# Binding a helical surface of a Streptosporangiales N-acetyltransferase

A surface of small and polar side chains poses a chemical problem: it offers little hydrophobic bulk to bury, and its polar groups are already well served by water. The site considered here, on an N-acetyltransferase from Streptosporangiales, is of this kind. It centres on a helix bearing alanine, serine and glutamine, with charged residues at either end and loops alongside.

The target sequence, possibly one domain of the protein, is: MRASDASQVLAIYQAGLDTGQASFETIAPSWEAFTAARLPHLRYVAADTGTGQVAGWVAASQVSARPVYAGVVEHSIYVHPGCQAHGIGRALLSAFIAAGEDAGVWTIQSGVFPENAASLALHQALGFRVVGTRERLGRHHGVWRDVLLIERRSDVTGA

The starting design, a 91-residue minibinder, is: MKNQKYKVPVDEIDEEKVREEVRKRLDELIKDLDERVREEFRKALEEFLESGKEEPQAVIVELDGSRNTLFLDRVIEDGYLHYGLALWRKR

Backbone model:
Amino acid sequence: MRASDASQVLAIYQAGLDTGQASFETIAPSWEAFTAARLPHLRYVAADTGTGQVAGWVAASQVSARPVYAGVVEHSIYVHPGCQAHGIGRALLSAFIAAGEDAGVWTIQSGVFPENAASLALHQALGFRVVGTRERLGRHHGVWRDVLLIERRSDVTGA
Amino acid sequence: MKNQKYKVPVDEIDEEKVREEVRKRLDELIKDLDERVREEFRKALEEFLESGKEEPQAVIVELDGSRNTLFLDRVIEDGYLHYGLALWRKR
């Protein structure tokens, strides 16, 4: 992911938030906030080589500043609304898992709304398990939402 | 969702030409929007160009129950000046 991707990354982010199924957020962050919160070496885009269009992005944040959790990240993945039927999410998440393992990540965590069946199916297909349900964790458009805590433990890193 | 991009080598920058090219890309990007929304986005682009900052900006214009968001970026990267424009509309 490069700084020159910023407008497309944030537009894809906003489109995902507008589905109501992606996150508690309702407005995409500033680029400054986005980059400050995400690890520079674990931010990727999928781009169409013919057009240069960004088809999706994935980025990770450190779960804790405590050194004992250095290999634990939380991720977000968003796919361009015009590209969702083309396996971009699967390709991007697969590449991210491999890059994470090369970077010393042993656990990837995420929160997923139970209603987001497509995201849940994608993540489970790539080895994520549902750890549990966090009941009425936050309010989203005035409604209390459950969040599934999902995670993937690497079989390679920290084995 | 629509986007537009413009890039030029840093040793070939002509500020007037660059601004003209970015304005053309904005006009193409927003051509199907209500004139009131287009005017707000043109004003926002002029402020962005005048600022000279490399900080990306999001501009939101709501009209008649639709939310229109224009994302703007500018950065020097790999020997090029890049401009990026992306438009998302929630209807």
């Amino acid at each position: 992911m490069r700084a020159s991707d910023a407008s497309q990354v944030l537009a894809i982010y906003q489109a995902g938030l507008d589905t109501g199924q992606a996150s508690f957020e309702t407005i995409a962050p500033s680029w400054e906030a986005f980059t400050a919160a995400r690890l520079p070496h674990l931010r990727y885009v999928a781009a169409d080589t013919g057009t240069g269009q960004v088809a999706g992005w994935v980025a990770a944040s450190q779960v804790s500043a405590r050194p004992v959790y250095a290999g634990v990240v939380e991720h977000s993945i968003y796919v361009h609304p015009g590209c969702q039927a083309h396996g971009i999410g699967r390709a991007l998440l697969s590449a991210f898992i491999a890059a994470g393992e090369d970077a010393g990540v042993w656990t990837i965590q995420s929160g997923v709304f139970p209603e987001n069946a497509a995201s849940l199916a994608l993540h489970q297909a790539l080895g994520f398990r549902v750890v549990g349900t966090r009941e009425r964790l936050g309010r989203h458009h005035g409604v209390w939402r459950d969040v599934l805590l999902i995670e993937r433990r690497s079989d390679v890193t920290g084995a | 969702m629509k986007n537009q991009k413009y890039k030029v080598p840093v040793d070939e920058i002509d500020e007037e030409k660059v601004r003209e090219e970015v304005r053309k890309r904005l006009d193409e990007l927003i051509k199907d929007l209500d004139e009131r929304v287009r005017e707000e986005f043109r004003k926002a682009l002029e402020e962005f160009l005048e600022s000279g900052k490399e900080e990306p900006q999001a501009v939101i214009v709501e009209l008649d129950g639709s939310r229109n968001t224009l994302f703007l970026d500018r950065v020097i990267e790999d020997g090029y000046l890049h401009y990026g424009l992306a438009l998302w509309r929630k209807r």

All structures and outcomes here come from a structure prediction model rather than measurement, and may not reflect real binding. Each variant makes a single change to the reference, meaning the best design so far.

## The binder's outer loops

For Leu63Glu, the predicted affinity is an improvement over the reference, here the starting design. Neither side chain holds a steady contact with the target from this binder loop, so the contacts do not explain the gain. Glutamate may simply suit the loop better if it faces water. The change is carried forward.

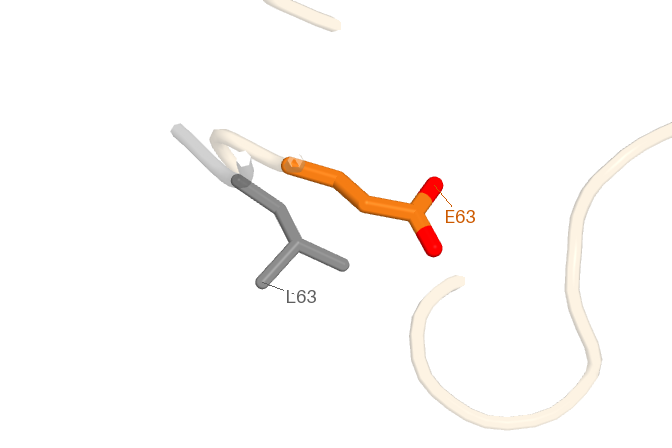
Leu63Glu, with the old side chain in gray and the new in orange; target residues, blue in these close-ups, are too distant to be drawn here. In every panel, a dashed line is a polar contact in that particular model; the text goes by what most predictions agree on, which may be fewer bonds.

After Pro56Trp, the binder is expected to show about the same affinity as the reference. The loop proline rests against the target's Ala6 and Trp31, whereas tryptophan finds no lasting partner. The binder's neighbouring Glu55 instead comes to lie against the target's Ser30 and Trp31 and hydrogen-bonds to the Trp31 backbone, which may offset the loss. Pro56 stays.

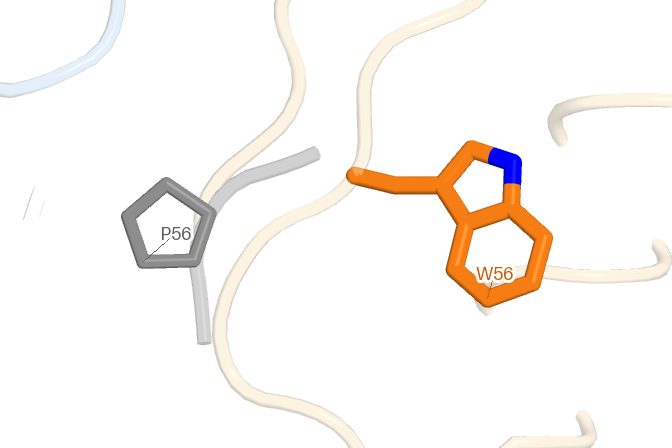
Pro56Trp, with the old binder laid onto the new pose and no target residue near enough to be drawn.

## The strands along the target helix

Per the model, binding after Phe71Gln moves sharply downward. From the binder's third strand, phenylalanine covers the target's Ser7, Leu10, Ala11 and Gln14; with glutamine, no reliable pose emerges. A broad ring probably shields this shallow, partly apolar patch in a way that a flexible amide cannot. Phe71 is retained.

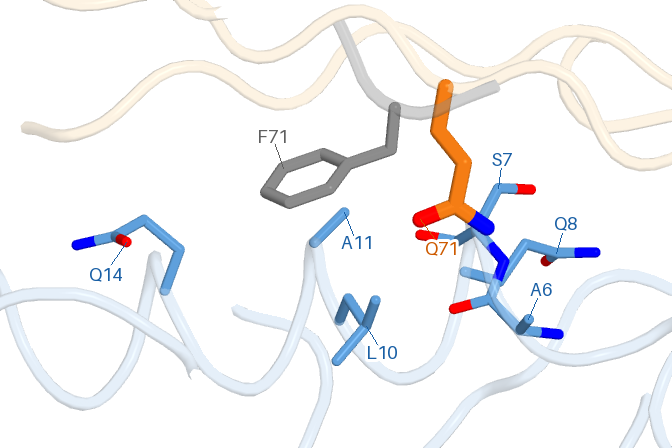
Phe71Gln, laid onto the earlier design's pose, beside target residues including Ser7, Leu10, Ala11 and Gln14.

The Gly84Ser variant is predicted to bind far less tightly than the reference. Glycine, in the binder's fourth strand, only grazes the target's Ser7, and the serine variant cannot be placed with confidence. The strand may approach the helix too closely to admit even a small side chain. Gly84 remains.

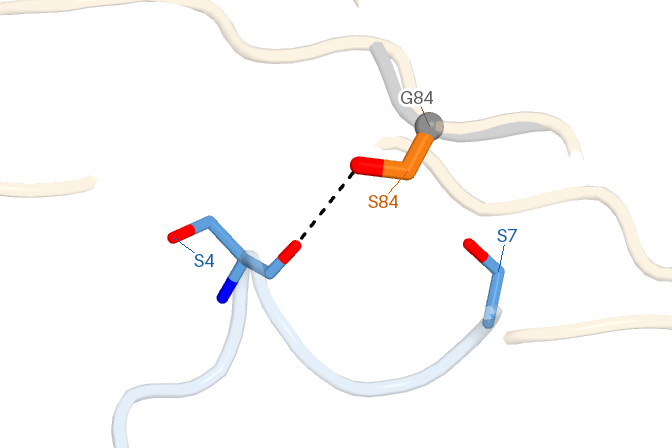
Gly84Ser, near the target's Ser4 and Ser7.

With Glu77Gln applied, modelled binding is greatly reduced. The glutamate, on the binder's third strand, lies against the target's Arg2 and hydrogen-bonds to Ser4 and the backbone of Ala3. Glutamine is nearly identical in shape but yields no dependable pose. The charge is the likely difference, since a carboxylate suits both the free backbone NH groups at the start of a helix and a nearby arginine. Glu77 is kept.

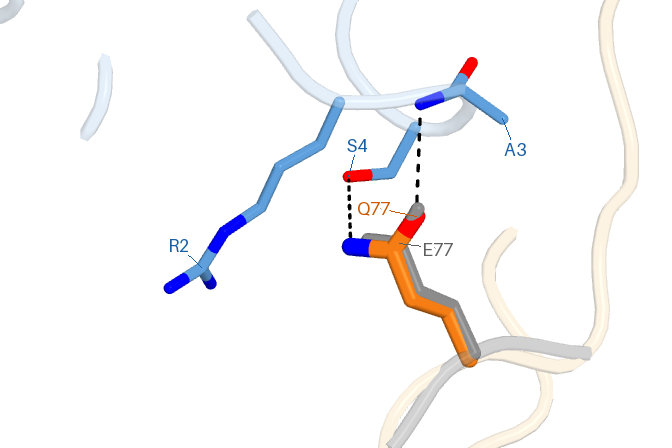
Glu77Gln, with the target's Arg2, Ala3 and Ser4.

For Asp73Asn, the prediction is an improvement in affinity over the reference. On the same binder strand, aspartate touches the target's Ala6 and Ser7 and hydrogen-bonds to both the side chain and backbone of Ser7. Asparagine exchanges these contacts for a hydrogen bond to the target's Ala3 backbone. The amide can donate hydrogen bonds and is cheaper to withdraw from water, either of which may account for the gain. This variant becomes the reference.

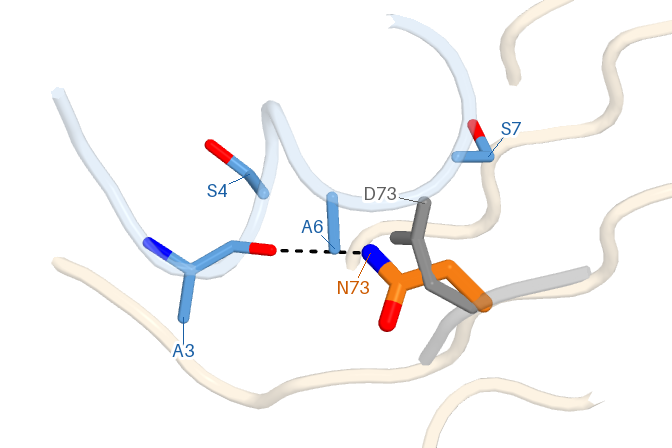
Asp73Asn, with the target's Ala3, Ser4, Ala6 and Ser7.

After Lys90Ala, the binder is expected to show a large loss in affinity. Both side chains touch the target's Asp18 from the binder's fourth strand, so the contacts leave the loss unexplained. Lysine's positive charge may help near this acid even without a steady salt bridge. Lys90 stays.

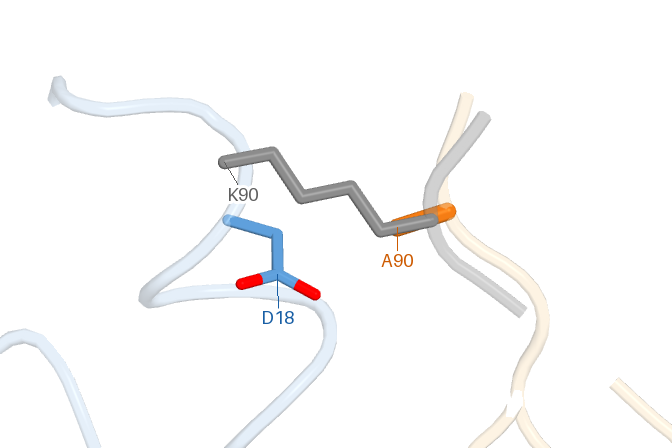
Lys90Ala, beside the target's Asp18.

Per the model, binding after Glu77Asp shifts steeply downward. In the current reference, the binder's glutamate lies against the target's Arg2 and hydrogen-bonds to the Ser4 side chain and the backbones of Ala3 and Ser4. Aspartate forms a salt bridge with Arg2 but gives up those hydrogen bonds, apparently being too short to reach. Read alongside the glutamine variant, this suggests that charge and length are both needed. Glutamate is retained.

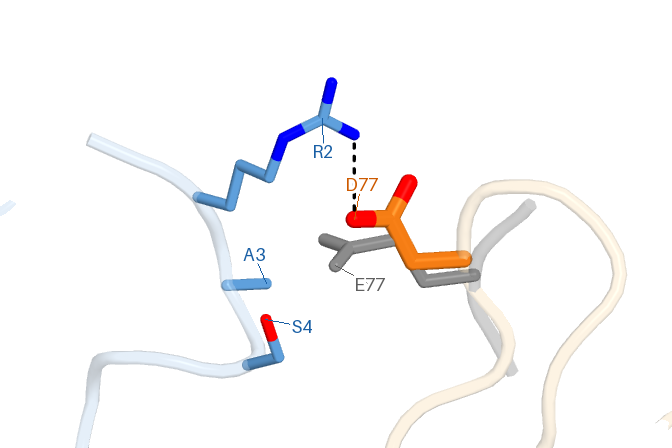
Glu77Asp, with the target's Arg2, Ala3 and Ser4.

## The amino termini of binder and target

The Met1Tyr variant should, by prediction, bind less tightly than the reference. The binder's terminal methionine nestles among the target's Ala11, Ile12, His80 and Pro81. Tyrosine keeps all of these but Pro81, reaches the target's Gln8 and Gln53, and adds hydrogen bonds to Gln8, His80 and the Val54 backbone. The binder's Trp88 also loses touch with Pro81, so the new bonds may come at the cost of a snug fit. Met1 remains.

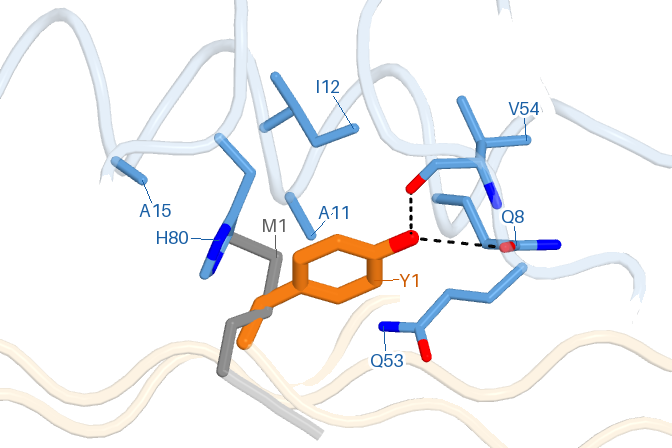
Met1Tyr, among target residues including Gln8, Ala11, Ile12, Gln53, Val54 and His80.

With Met1Phe applied, computed binding is much reduced. Phenylalanine meets the same target residues as methionine, so the contacts alone give no reason. Both aromatic variants are consistent with a recess that prefers a flexible chain to a rigid ring, with tyrosine's hydrogen bonds perhaps softening the penalty. Methionine is kept.

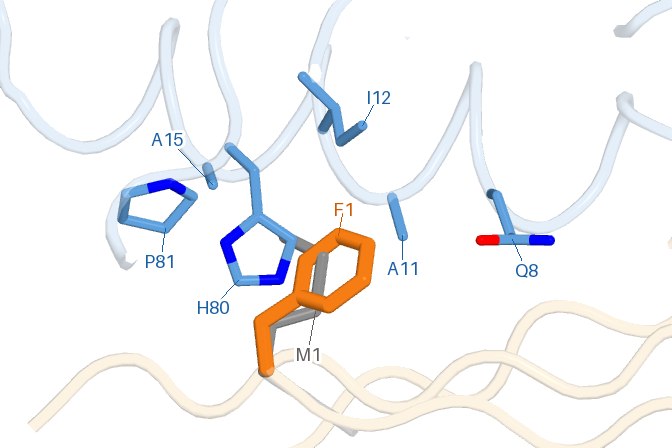
Met1Phe, among target residues including Ala11, Ile12, His80 and Pro81.

For Asp78Ser, the predicted affinity is a steep decline from the reference. Aspartate, in a binder loop, forms a salt bridge with the target's Arg2, while serine makes no persistent contact. Losing the charge pair is the simplest explanation, though the shape of the loop could also be affected. Asp78 stays.

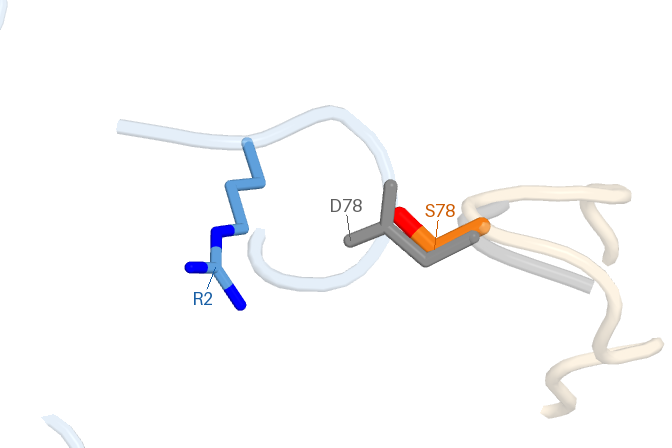
Asp78Ser, near the target's Arg2.

After Glu77Pro, the binder is expected to lose much of its affinity. Glutamate's contacts with the target's Arg2, Ala3 and Ser4 give way to a complex with no trustworthy pose. Like glutamine and aspartate, proline cannot deliver a carboxylate to the start of the helix, and it may also distort the binder's strand. The reference is unchanged.

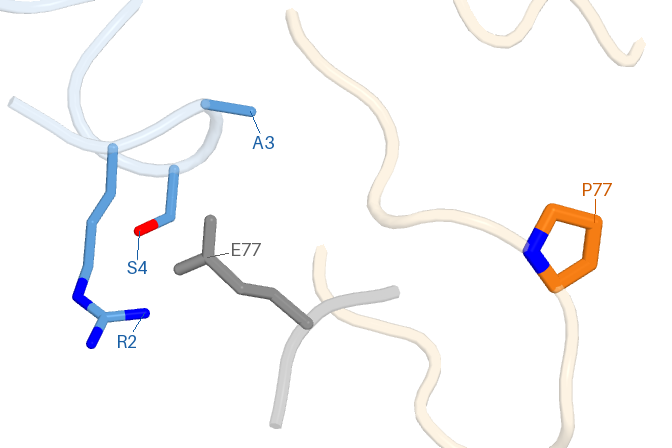
Glu77Pro, laid onto the earlier design's pose, with the target's Arg2, Ala3 and Ser4.

## The flanks at target Trp31 and Asp18

Per the model, binding after Glu55Asn moves upward. In this binder loop, glutamate sits close to the like charge of the target's Glu32, whereas asparagine settles against the target's Trp31. Relief of repulsion and the new contact plausibly both contribute. The change is carried forward.

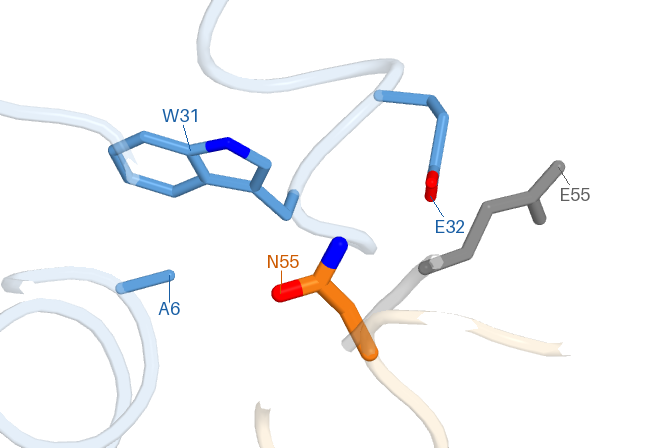
Glu55Asn, with the target's Ala6, Trp31 and Glu32.

The Asn55Leu variant is predicted to bind less tightly than this new reference. Leucine leaves the target's Trp31 and lies against Glu32, an apolar group beside a carboxylate. Since leucine is also uncharged, neutrality seems to be only part of asparagine's advantage, and its size or polarity probably matters too. Asn55 is retained.

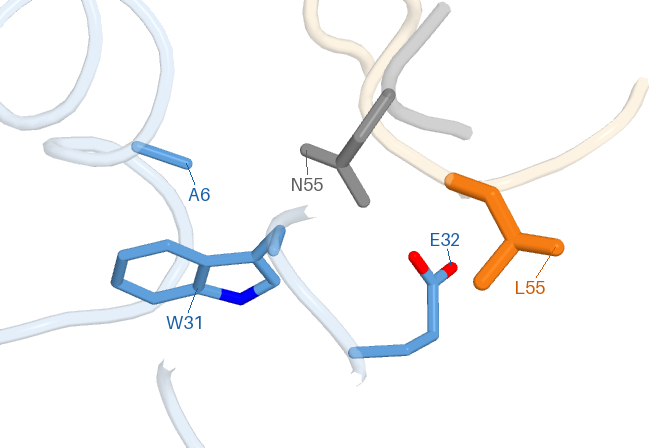
Asn55Leu, with the target's Ala6, Trp31 and Glu32.

With Arg67Phe applied, modelled binding is severely reduced. Arginine, on the binder's third strand, forms a salt bridge with the target's Asp18; phenylalanine cannot, and the variant's placement becomes uncertain. As with the binder's Lys90, positive charge appears valuable at this end of the helix. Arg67 remains.

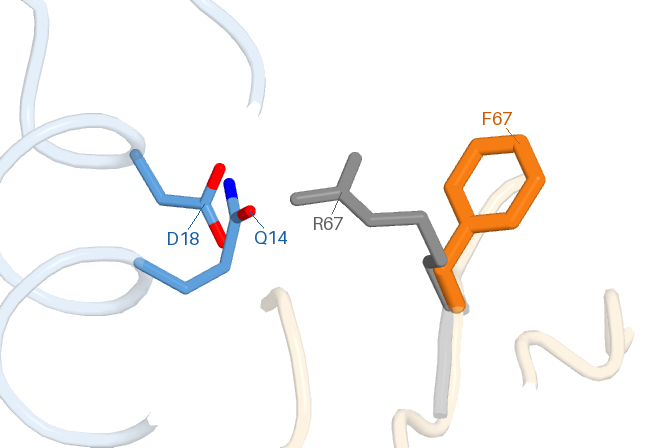
Arg67Phe, laid onto the earlier design's pose, with the target's Gln14 and Asp18.

## The interface as a whole

The best design combines Leu63Glu, Asp73Asn and Glu55Asn. It has a confidently modelled interface and is predicted to bind far better than the starting design.

Its sequence is: MKNQKYKVPVDEIDEEKVREEVRKRLDELIKDLDERVREEFRKALEEFLESGKENPQAVIVEEDGSRNTLFLNRVIEDGYLHYGLALWRKR

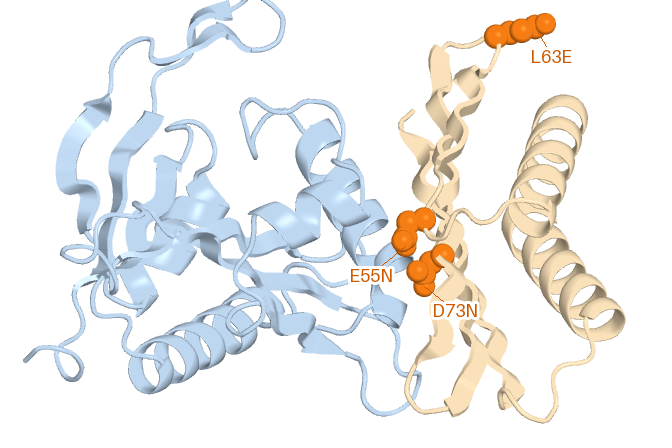
The final complex, with the target in pale blue, the binder in pale orange and the side chains that differ from the start as orange spheres.

The predictions favor a binder that matches the charge at each end of the target helix. At the target's Arg2, Ala3 and Ser4, they call for the charge and reach of Glu77, with acidic Asp78 beside it, although the latter's salt bridge is not seen in the final model. At the target's Asp18, they favor basic residues at binder positions 67 and 90. The binder's Trp88 also hydrogen-bonds to Asp18, but its importance is untested.

Between these ends, the preferred binder has aromatic Phe71 over the helix face, glycine at 84, and flexible Met1 against the target's Ala11, Ile12, His80 and Pro81. Asparagine is favored at binder position 73, near the target's Ala3, and at 55, against its Trp31. The predictions argue against an acid or leucine beside the target's Glu32, rings at binder position 1, added bulk at 84, and replacing the charged residues at either end of the helix, even where the substitute keeps or adds contacts.